Mutations in an antibody Fv against a YopX domain protein

The target is a YopX protein domain-containing protein, and the sequence used here may represent just one domain of it.

Target sequence: MIPKFRAYINMHKKIVDVQEINYKHKEIVWENGRYLEVDFFKDIELLQSTELFDKNGTEIFEGDIVTAMSEGIKGTGVVKRRIDGYWFMYPAWKNGQSWKLAVNEQGDTDVEIIGNKFKDSHLLGEE

The site is a patch of strands and adjoining loops that mixes charged and nonpolar side chains. The binder is an antibody Fv made of VH and VL chains.

Starting design: VH: QVQLQQSGPRLVRPSQTLSLTCAISGDSITTSYIQWSWIRQSPSRGLEWLGRTFYYDGFENEYAVSVKSRITVNPDTSRNQFTLQLNSVTPEDTALYYCARARLTRRSSNFDYWGQGTLVTVSS VL: QSALTQPASVSGSPGQSITISCTGTSSNIGGDYYVTWYQQHPDKAPKVLLYYDSRRPSGVSSRFSGSKSGNTASLTISGLQAEDQADYHCSSLANPEEPVFGGGTKLTVL

Folding the sequences together gives this model.
């Protein structure tokens, strides 16, 4: 199993799909139109794929902002990896509870992606 | 392994067209994010990039300002090759001509494969 | 002539270190462009020696190092050996993203 990543490019304030990772030179390669771009680890933030999908079939990545409904109450949180390896939305509700991303047999979840922590942090304060 | 094999005449008369061919093996001329360039070398000017072709939703060509009015680079997908045509040559076009490959990156061109070179003399 | 300026020749003795400069402008080396260095032995095509200012391809000795400051890039060869006797070329992109080369430097190992 080979981990899949996106990267937040600090200079350009955008998330890109990572084409190559070079650990020796501490850099990534990503596609920008007709060119390849190179950015160094110090200038980016790597965002790992959860290999889980939201209710619309969209792949969920670390740093995504997701919503879920539980008994009529809407939760909103950032996708993070817990030290035991599971993916959580945090905080899921106003009381600070977190919610493990639960899956069916197909790897689908009942959450919905509504943004990411870099461009849409304002969504985390809205209840 | 990528290999570039050049062919074409080595003597061209002034005012005629210099025409060279570079055949590609081990890669495709339509490979994404790859540029296919012509570069020449002379004692007076050193290495000089002339132009390139690359595939991005169709072929695009780009030429050095110094030769833009006289140059054409033609890709040929059926033969997996590309040609240089340089019109209206003068003795100052006498040089060792190379074809070369690089990834198409925004901040550099790193020519990692080169043809064997063709010394073209422009003389009456 | 050449968009990038290199010394025409440099010499050194076996075991010594030498540095070859490559000077451009803010529209090429001093811009957002990386320098590539090529080594060329007689009757051979150039070979990439360093790219992205200082990165070595597989198979290139750590005796070769590169740096860049402002509009000037430098190639340093430490522990000179007879086989280092060759021509050395620097390259950058220039606006609008056209590859440009230095005039080349002939290194003689005495």
């Amino acid at each position: 199993m080979i981990p899949k990543f996106r990267a937040y490019i600090n200079m350009h304030k955008k998330i890109v799909d990572v084409q190559e990772i070079n650990y020796k030179h501490k850099e990534i390669v990503w596609e920008n139109g007709r060119y390849l771009e190179v950015d160094f680890f110090k200038d980016i933030e790597l965002l790992q794929s959860t290999e889980l999908f939201d209710k619309n079939g969209t792949e969920i990545f670390e740093g995504d902002i997701v919503t879920a409904m539980s008994e009529g109450i809407k939760g909103t949180g950032v996708v993070k990896r817990r030290i035991d390896g599971y993916w959580f939305m945090y905080p899921a509700w106003k009381n600070g509870q977190s919610w493990k991303l639960a899956v069916n047999e197909q790897g689908d979840t009942d959450v919905e992606i509504i943004g990411n922590k870099f461009k849409d942090s304002h969504l985390l304060g809205e209840e | 392994q990528v290999q570039l094999q050049q062919s074409g005449p080595r003597l061209v008369r002034p005012s005629q067209t210099l025409s060279l061919t570079c055949a590609i093996s081990g890669d495709s001329i339509t490979t994404s994010y790859i540029q296919w360039s012509w570069i020449r070398q002379s004692p007076s000017r050193g290495l000089e990039w002339l132009g390139r072709t690359f595939y991005y939703d169709g072929f695009e060509n780009e030429y050095a300002v110094s030769v833009k009015s006289r140059i054409t680079v033609n890709p040929d997908t059926s033969r997996n090759q590309f040609t240089l045509q340089l019109n209206s040559v003068t003795p100052e076009d006498t040089a060792l001509y190379y074809c070369a490959r690089a990834r198409l990156t925004r901040r550099s061109s790193n020519f990692d494969y080169w043809g064997q070179g063709t010394l073209v003399t422009v003389s009456s | 002539q050449s968009a990038l300026t290199q010394p025409a020749s440099v010499s050194g003795s076996p075991g010594q270190s030498i540095t070859i400069s490559c000077t451009g402008t803010s529209s090429n080396i001093g811009g957002d462009y990386y320098v590539t260095w090529y080594q060329q032995h007689p009757d051979k095509a150039p070979k990439v020696l360093l790219y992205y200012d200082s990165r070595r391809p597989s198979g290139v000795s750590s005796r070769f190092s590169g740096s860049k400051s402002g509009n000037t890039a430098s190639l340093t060869i430490s522990g000179l050996q007879a086989e280092d006797q060759a021509d050395y070329h620097c390259s950058s992109l220039a606006n609008p993203e056209e590859p440009v080369f230095g005039g080349g430097t002939k290194l003689t190992v005495l």

On the target, the strands contribute Glu20, Glu27, Val29, Glu31, Tyr35, Leu36, Glu37, Val38 and Phe40, and the loops add His25, Gly33 and Arg34. Binder residues are marked VH or VL and numbered sequentially along each chain, not by an antibody scheme.

All structures and effects described here are computed predictions, plausible but untested by experiment. Each mutant is compared with the reference, the best design up to that point, which is initially the starting design.

1. What does VH L104W in CDR-H3 do? Predicted binding is greatly reduced, and leucine stays. The leucine lies against target Arg34 and Tyr35, and its backbone hydrogen-bonds to that of target Leu36. The mutant cannot be placed reliably, so its contacts are unknown, but the large indole may not fit where the backbones meet so closely.

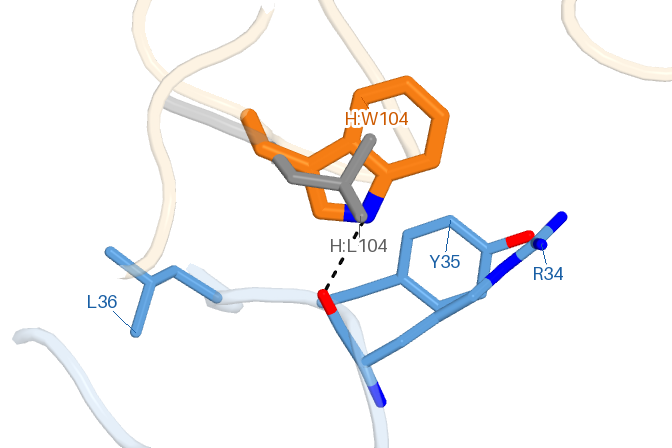
VH L104W is shown with the old side chain in gray, the new one in orange, and target Arg34, Tyr35 and Leu36 in blue. Each close-up shows one of several predicted models, with close polar atoms joined by dashes; the text goes by what most predictions agree on, which may be fewer bonds.

2. How does VH R106Y in CDR-H3 fare? It ranks about level with the reference and is not kept. Tyrosine preserves the contacts with target Tyr35 and Glu37 and the backbone bond to Leu36, but gives up the salt bridge to Glu37. Some contacts elsewhere also disappear. The positive charge appears dispensable.

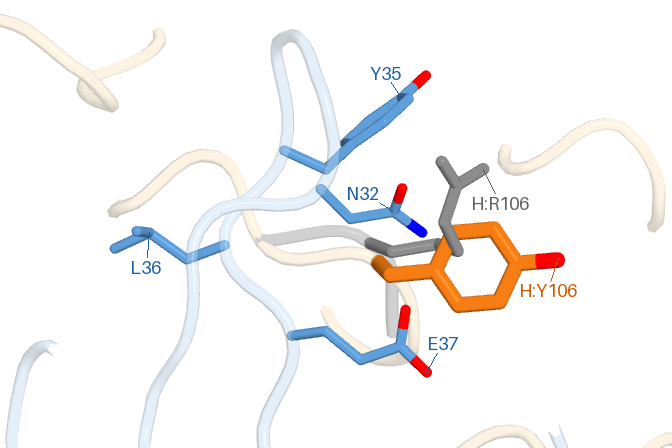
VH R106Y is shown with target Asn32, Tyr35, Leu36 and Glu37.

3. What follows from VL L93K in CDR-L3? Predicted binding is improved, and this mutant becomes the reference. Neither side chain touches the target consistently, so the effect is probably indirect, perhaps through loop shape. VH Arg52 and the backbone of VL Pro96 gain hydrogen bonds to target Tyr35, and the proline also settles against it. Meanwhile, VH Thr105 loosens from target Leu36, and VL Arg55 loses its contact with target Phe40 and its hydrogen bond to the His25 backbone.

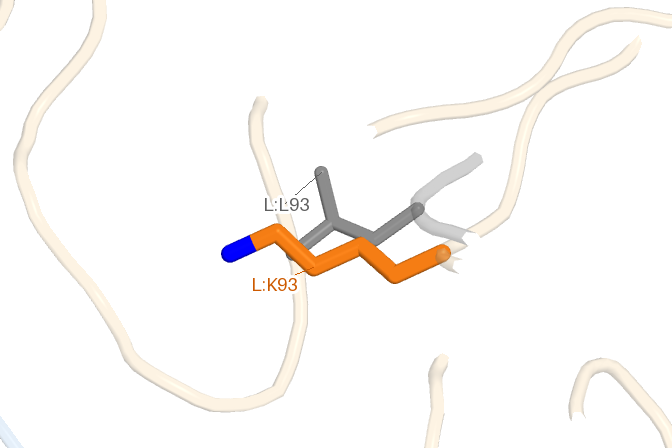
VL L93K is shown with no target residue near enough to draw.

4. What is the effect of VH T105I in CDR-H3? The modelled interface improves, and the mutation is carried forward. Threonine only grazes target Tyr35 and Leu36, whereas isoleucine rests against Val38, a nonpolar pairing that plausibly explains the gain. Around target Tyr35, VH Glu62 replaces VH Arg52 as a hydrogen-bond partner and the VL Pro96 contacts disappear.

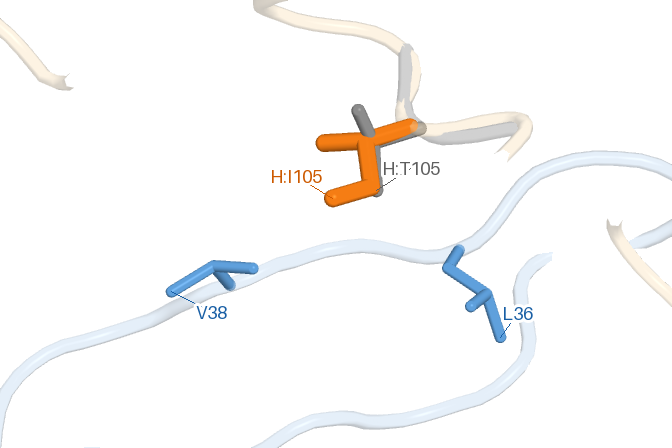
VH T105I is shown with target Leu36 and Val38.

5. How does VL E97D in CDR-L3 compare? Predicted binding is essentially unchanged, so glutamate stays. The shorter aspartate makes fuller contact with target Tyr35, whose hydrogen bond passes from VH Glu62 back to VH Arg52. These arrangements seem roughly equivalent.

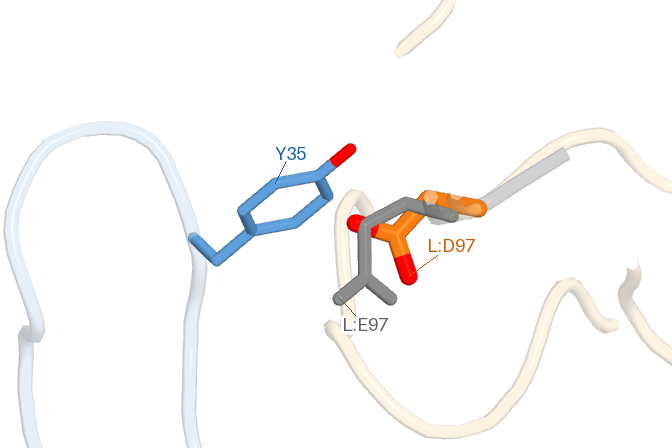
VL E97D is shown with target Tyr35.

6. Where does VH R106T rank? It ties roughly with the reference and is set aside. Threonine replaces the salt bridge to target Glu37 with a hydrogen bond and loses contact with Tyr35. Arginine, tyrosine and threonine all touch target Glu37 and keep the backbone bond to Leu36, which may explain the tolerance here.

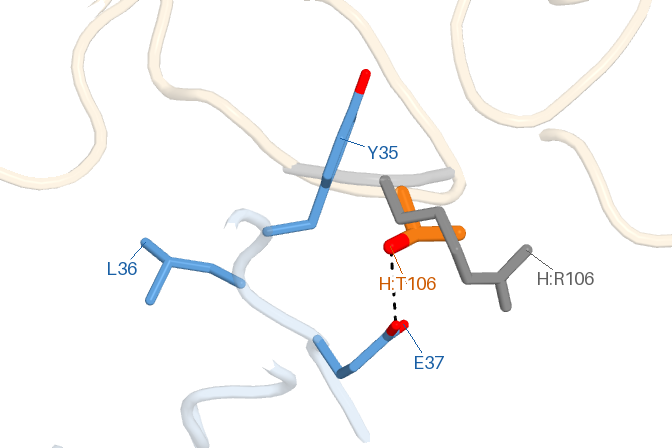
VH R106T is shown with target Tyr35, Leu36 and Glu37.

7. What happens with VL Y34R in CDR-L1? Predicted binding holds steady, and tyrosine remains. Tyrosine brushes target Val38 and Phe40, while arginine brushes only Phe40, so neither appears to make much use of this nonpolar patch. VH Ile105 also shifts its contact from target Val38 to Leu36.

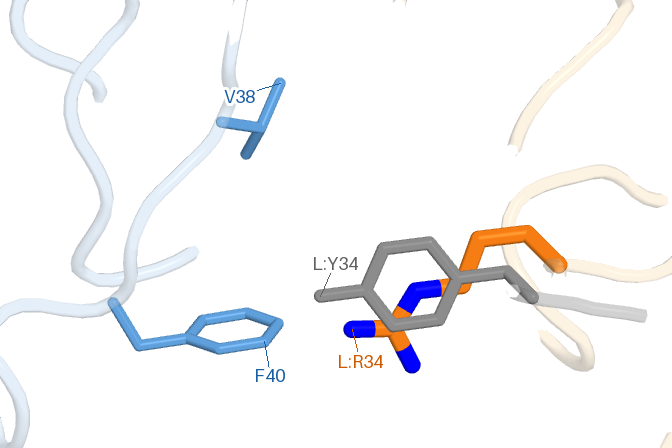
VL Y34R is shown with target Val38 and Phe40.

8. What does VH Y56H in CDR-H2 do? The mutant scores about the same as the reference and is not adopted. Tyrosine lies against target Gly33 and Arg34, while the smaller histidine meets only Arg34. The glycine contact therefore seems to add little.

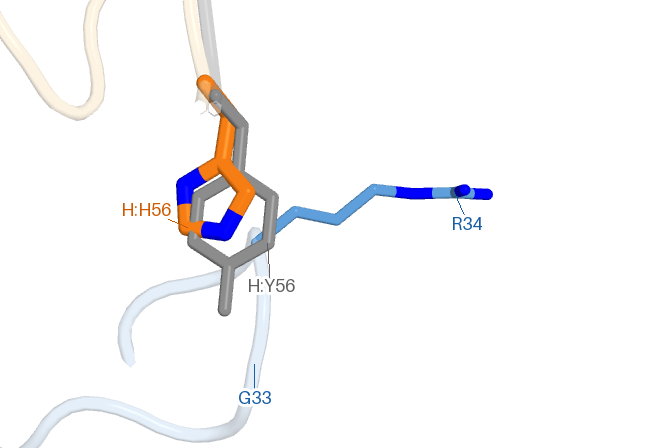
VH Y56H is shown with target Gly33 and Arg34.

9. How does VL Y52M in CDR-L2 fare? The modelled interface is about as good as before, and the reference stands. Methionine covers target Val38 as tyrosine does, although VH Ile105 loses its own contact there. A flexible nonpolar chain can apparently stand in for the ring.

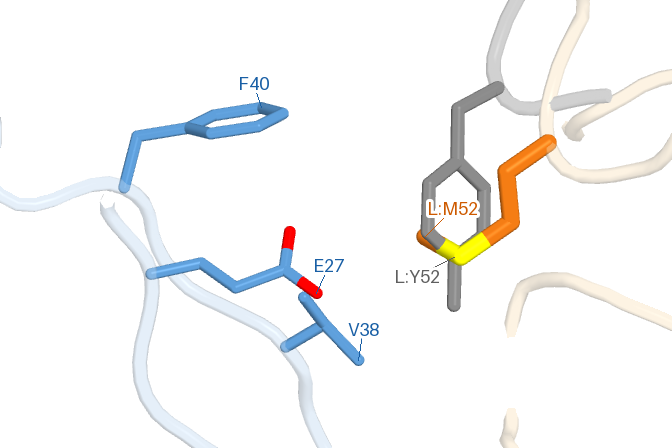
VL Y52M is shown with target Glu27, Val38 and Phe40.

10. What is the effect of VH Y33L in CDR-H1? Predicted binding is about unchanged, and tyrosine is retained. Leucine still meets target Glu31, Arg34 and Leu36, but loses Tyr35 and the hydrogen bonds to Glu31 and the Gly33 backbone. Other residues may compensate: VH Tyr56 bonds to that backbone, and VH Arg103 and VH Ile105 reach target Leu36.

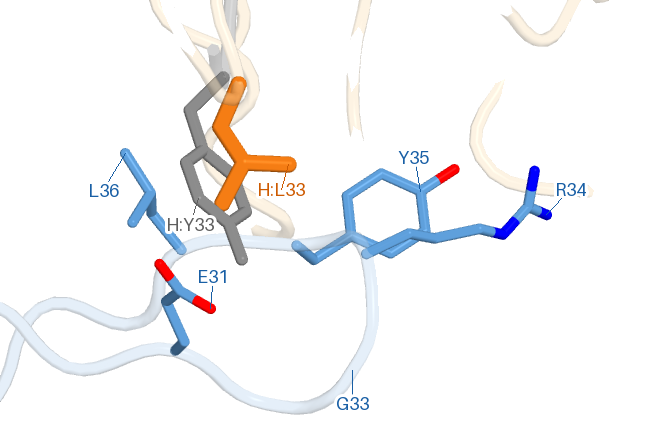
VH Y33L is shown with target Glu31, Gly33, Arg34, Tyr35 and Leu36.

11. Where does VH F54L in CDR-H2 rank? It sits alongside the reference and is not kept. Both side chains lean on target Arg34. VH Glu62 loses its salt bridge to that arginine and its hydrogen bond to target Tyr35. In possible compensation, VH Leu104 meets the arginine, while VL Pro96 touches the tyrosine and VL Glu97 hydrogen-bonds to it.

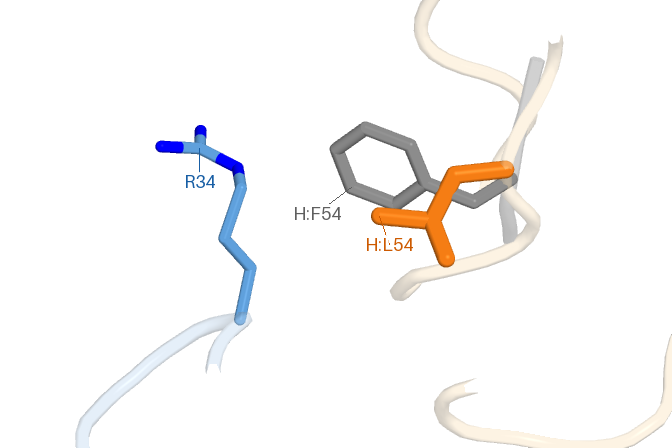
VH F54L is shown with target Arg34.

12. What follows from VH T31S in CDR-H1? It makes no clear difference to predicted binding, and threonine stays. Neither residue has lasting contact with the target, and removing the methyl group alters no contacts elsewhere.

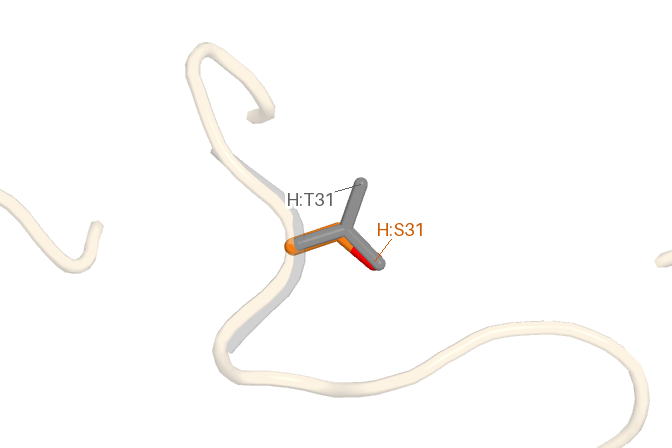
VH T31S is shown with no target residue near enough to draw.

13. How does VL A94L in CDR-L3 compare? It scores on a par with the reference and is dropped. Like alanine, leucine does not engage the target steadily, so its added surface seems to go unused. VH Ile105 gains contact with target Leu36 without evident benefit.

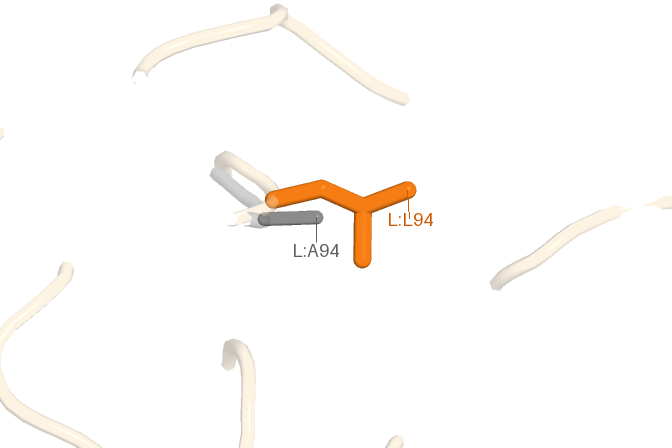
VL A94L is shown with no target residue near enough to draw.

14. What happens with VL R55H in CDR-L2? Predicted binding stays much the same, and arginine remains. Histidine keeps the contact with target His25, trades the Glu27 salt bridge for a hydrogen bond, and reaches Phe40. VL Tyr52 also meets target Phe40, and VH Ile105 meets target Leu36. The added packing may offset the lost charge pair.

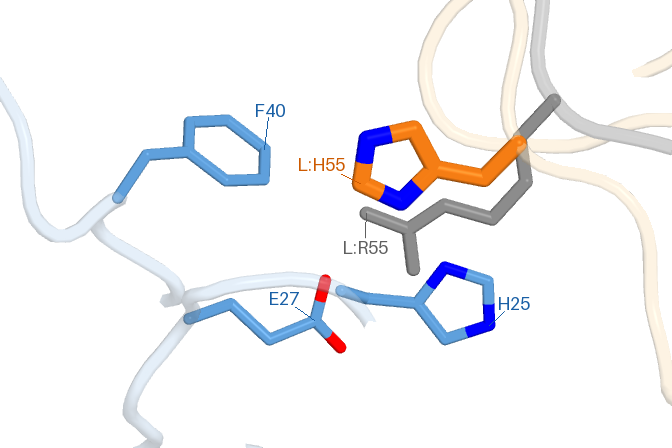
VL R55H is shown with target His25, Glu27 and Phe40.

15. What does VH Y33W do? It is predicted to diminish binding and is rejected. Tryptophan still lies against target Glu31, Arg34, Tyr35 and Leu36, but lacks tyrosine's hydrogen bonds to Glu31 and the Gly33 backbone. Leucine loses those bonds without penalty, so their loss alone is not the explanation. The difference may lie in tryptophan's bulk or in the absence of compensating contacts.

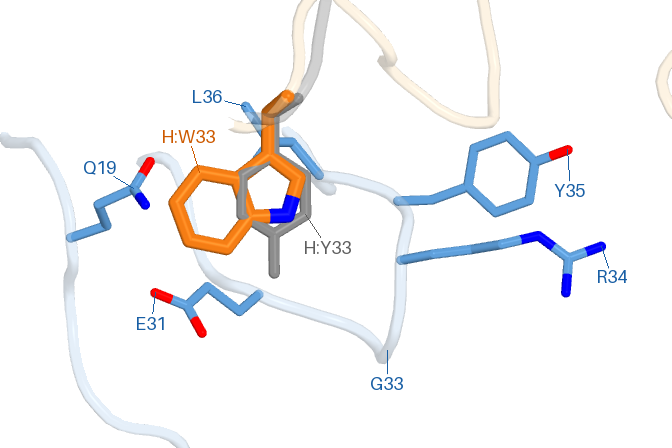
VH Y33W is shown with target Gln19, Glu31, Gly33, Arg34, Tyr35 and Leu36.

16. How does VH E60Y in CDR-H2 fare? The ranking hardly moves, so glutamate stays. The salt bridge to target Arg34 gives way to tyrosine resting against the same residue. Aromatic rings often pair well with arginine, which may make this an even exchange.

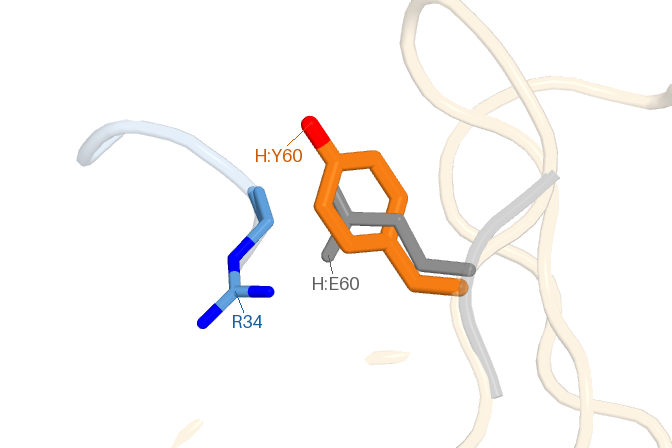
VH E60Y is shown with target Arg34.

17. What is the effect of VL Y34W? It is predicted to boost binding, and the mutant becomes the reference. Where tyrosine only skims target Val38 and Phe40, tryptophan sits against both. Its broad indole probably covers nonpolar surface that tyrosine and arginine leave open. The hydrogen bond to target Tyr35 also moves from VH Glu62 to VH Arg52.

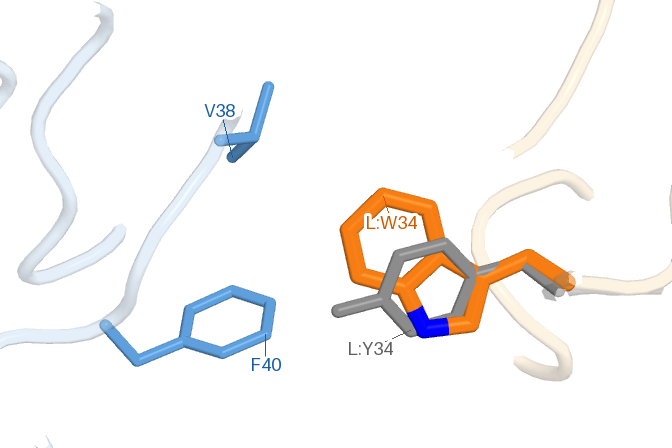
VL Y34W is shown with target Val38 and Phe40.

The best design overall combines VL L93K, VH T105I and VL Y34W. It ranks far higher than the starting design, and its interface is predicted with moderate confidence.

Final design: VH: QVQLQQSGPRLVRPSQTLSLTCAISGDSITTSYIQWSWIRQSPSRGLEWLGRTFYYDGFENEYAVSVKSRITVNPDTSRNQFTLQLNSVTPEDTALYYCARARLIRRSSNFDYWGQGTLVTVSS VL: QSALTQPASVSGSPGQSITISCTGTSSNIGGDYWVTWYQQHPDKAPKVLLYYDSRRPSGVSSRFSGSKSGNTASLTISGLQAEDQADYHCSSKANPEEPVFGGGTKLTVL

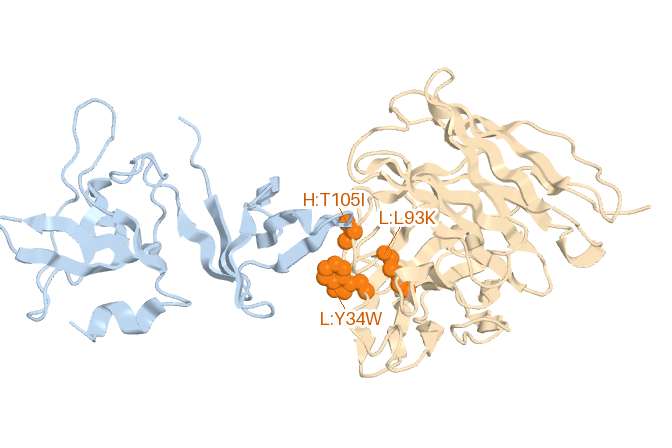
The final complex is shown with the target in pale blue, the binder in pale orange, and the side chains that differ from the start as orange spheres.

The predictions favor a binder whose CDR-H3 backbone pairs with target Leu36 through VH positions 104 and 106, with leucine at the former and considerable freedom at the latter. They also favor covering target Val38 and Phe40 with nonpolar side chains, especially VH Ile105 and VL Trp34, supported by tyrosine or methionine at VL 52. Lysine is preferred to leucine at VL 93, apparently for indirect reasons.

Around this center, the modelled interface places tyrosine at VH 33 against target Glu31, though leucine serves about as well. Acidic and aromatic CDR-H2 side chains, together with framework VH Glu62, surround target Arg34, while VH Arg103 and VL Arg55 pair with target Glu20 and Glu27, respectively. The salt bridges at VH 60, VH 106 and VL 55 each appear replaceable by other contacts. What the predictions disfavor is tryptophan at VH 33 and above all at VH 104, suggesting that extra bulk is best avoided where the fit is already close.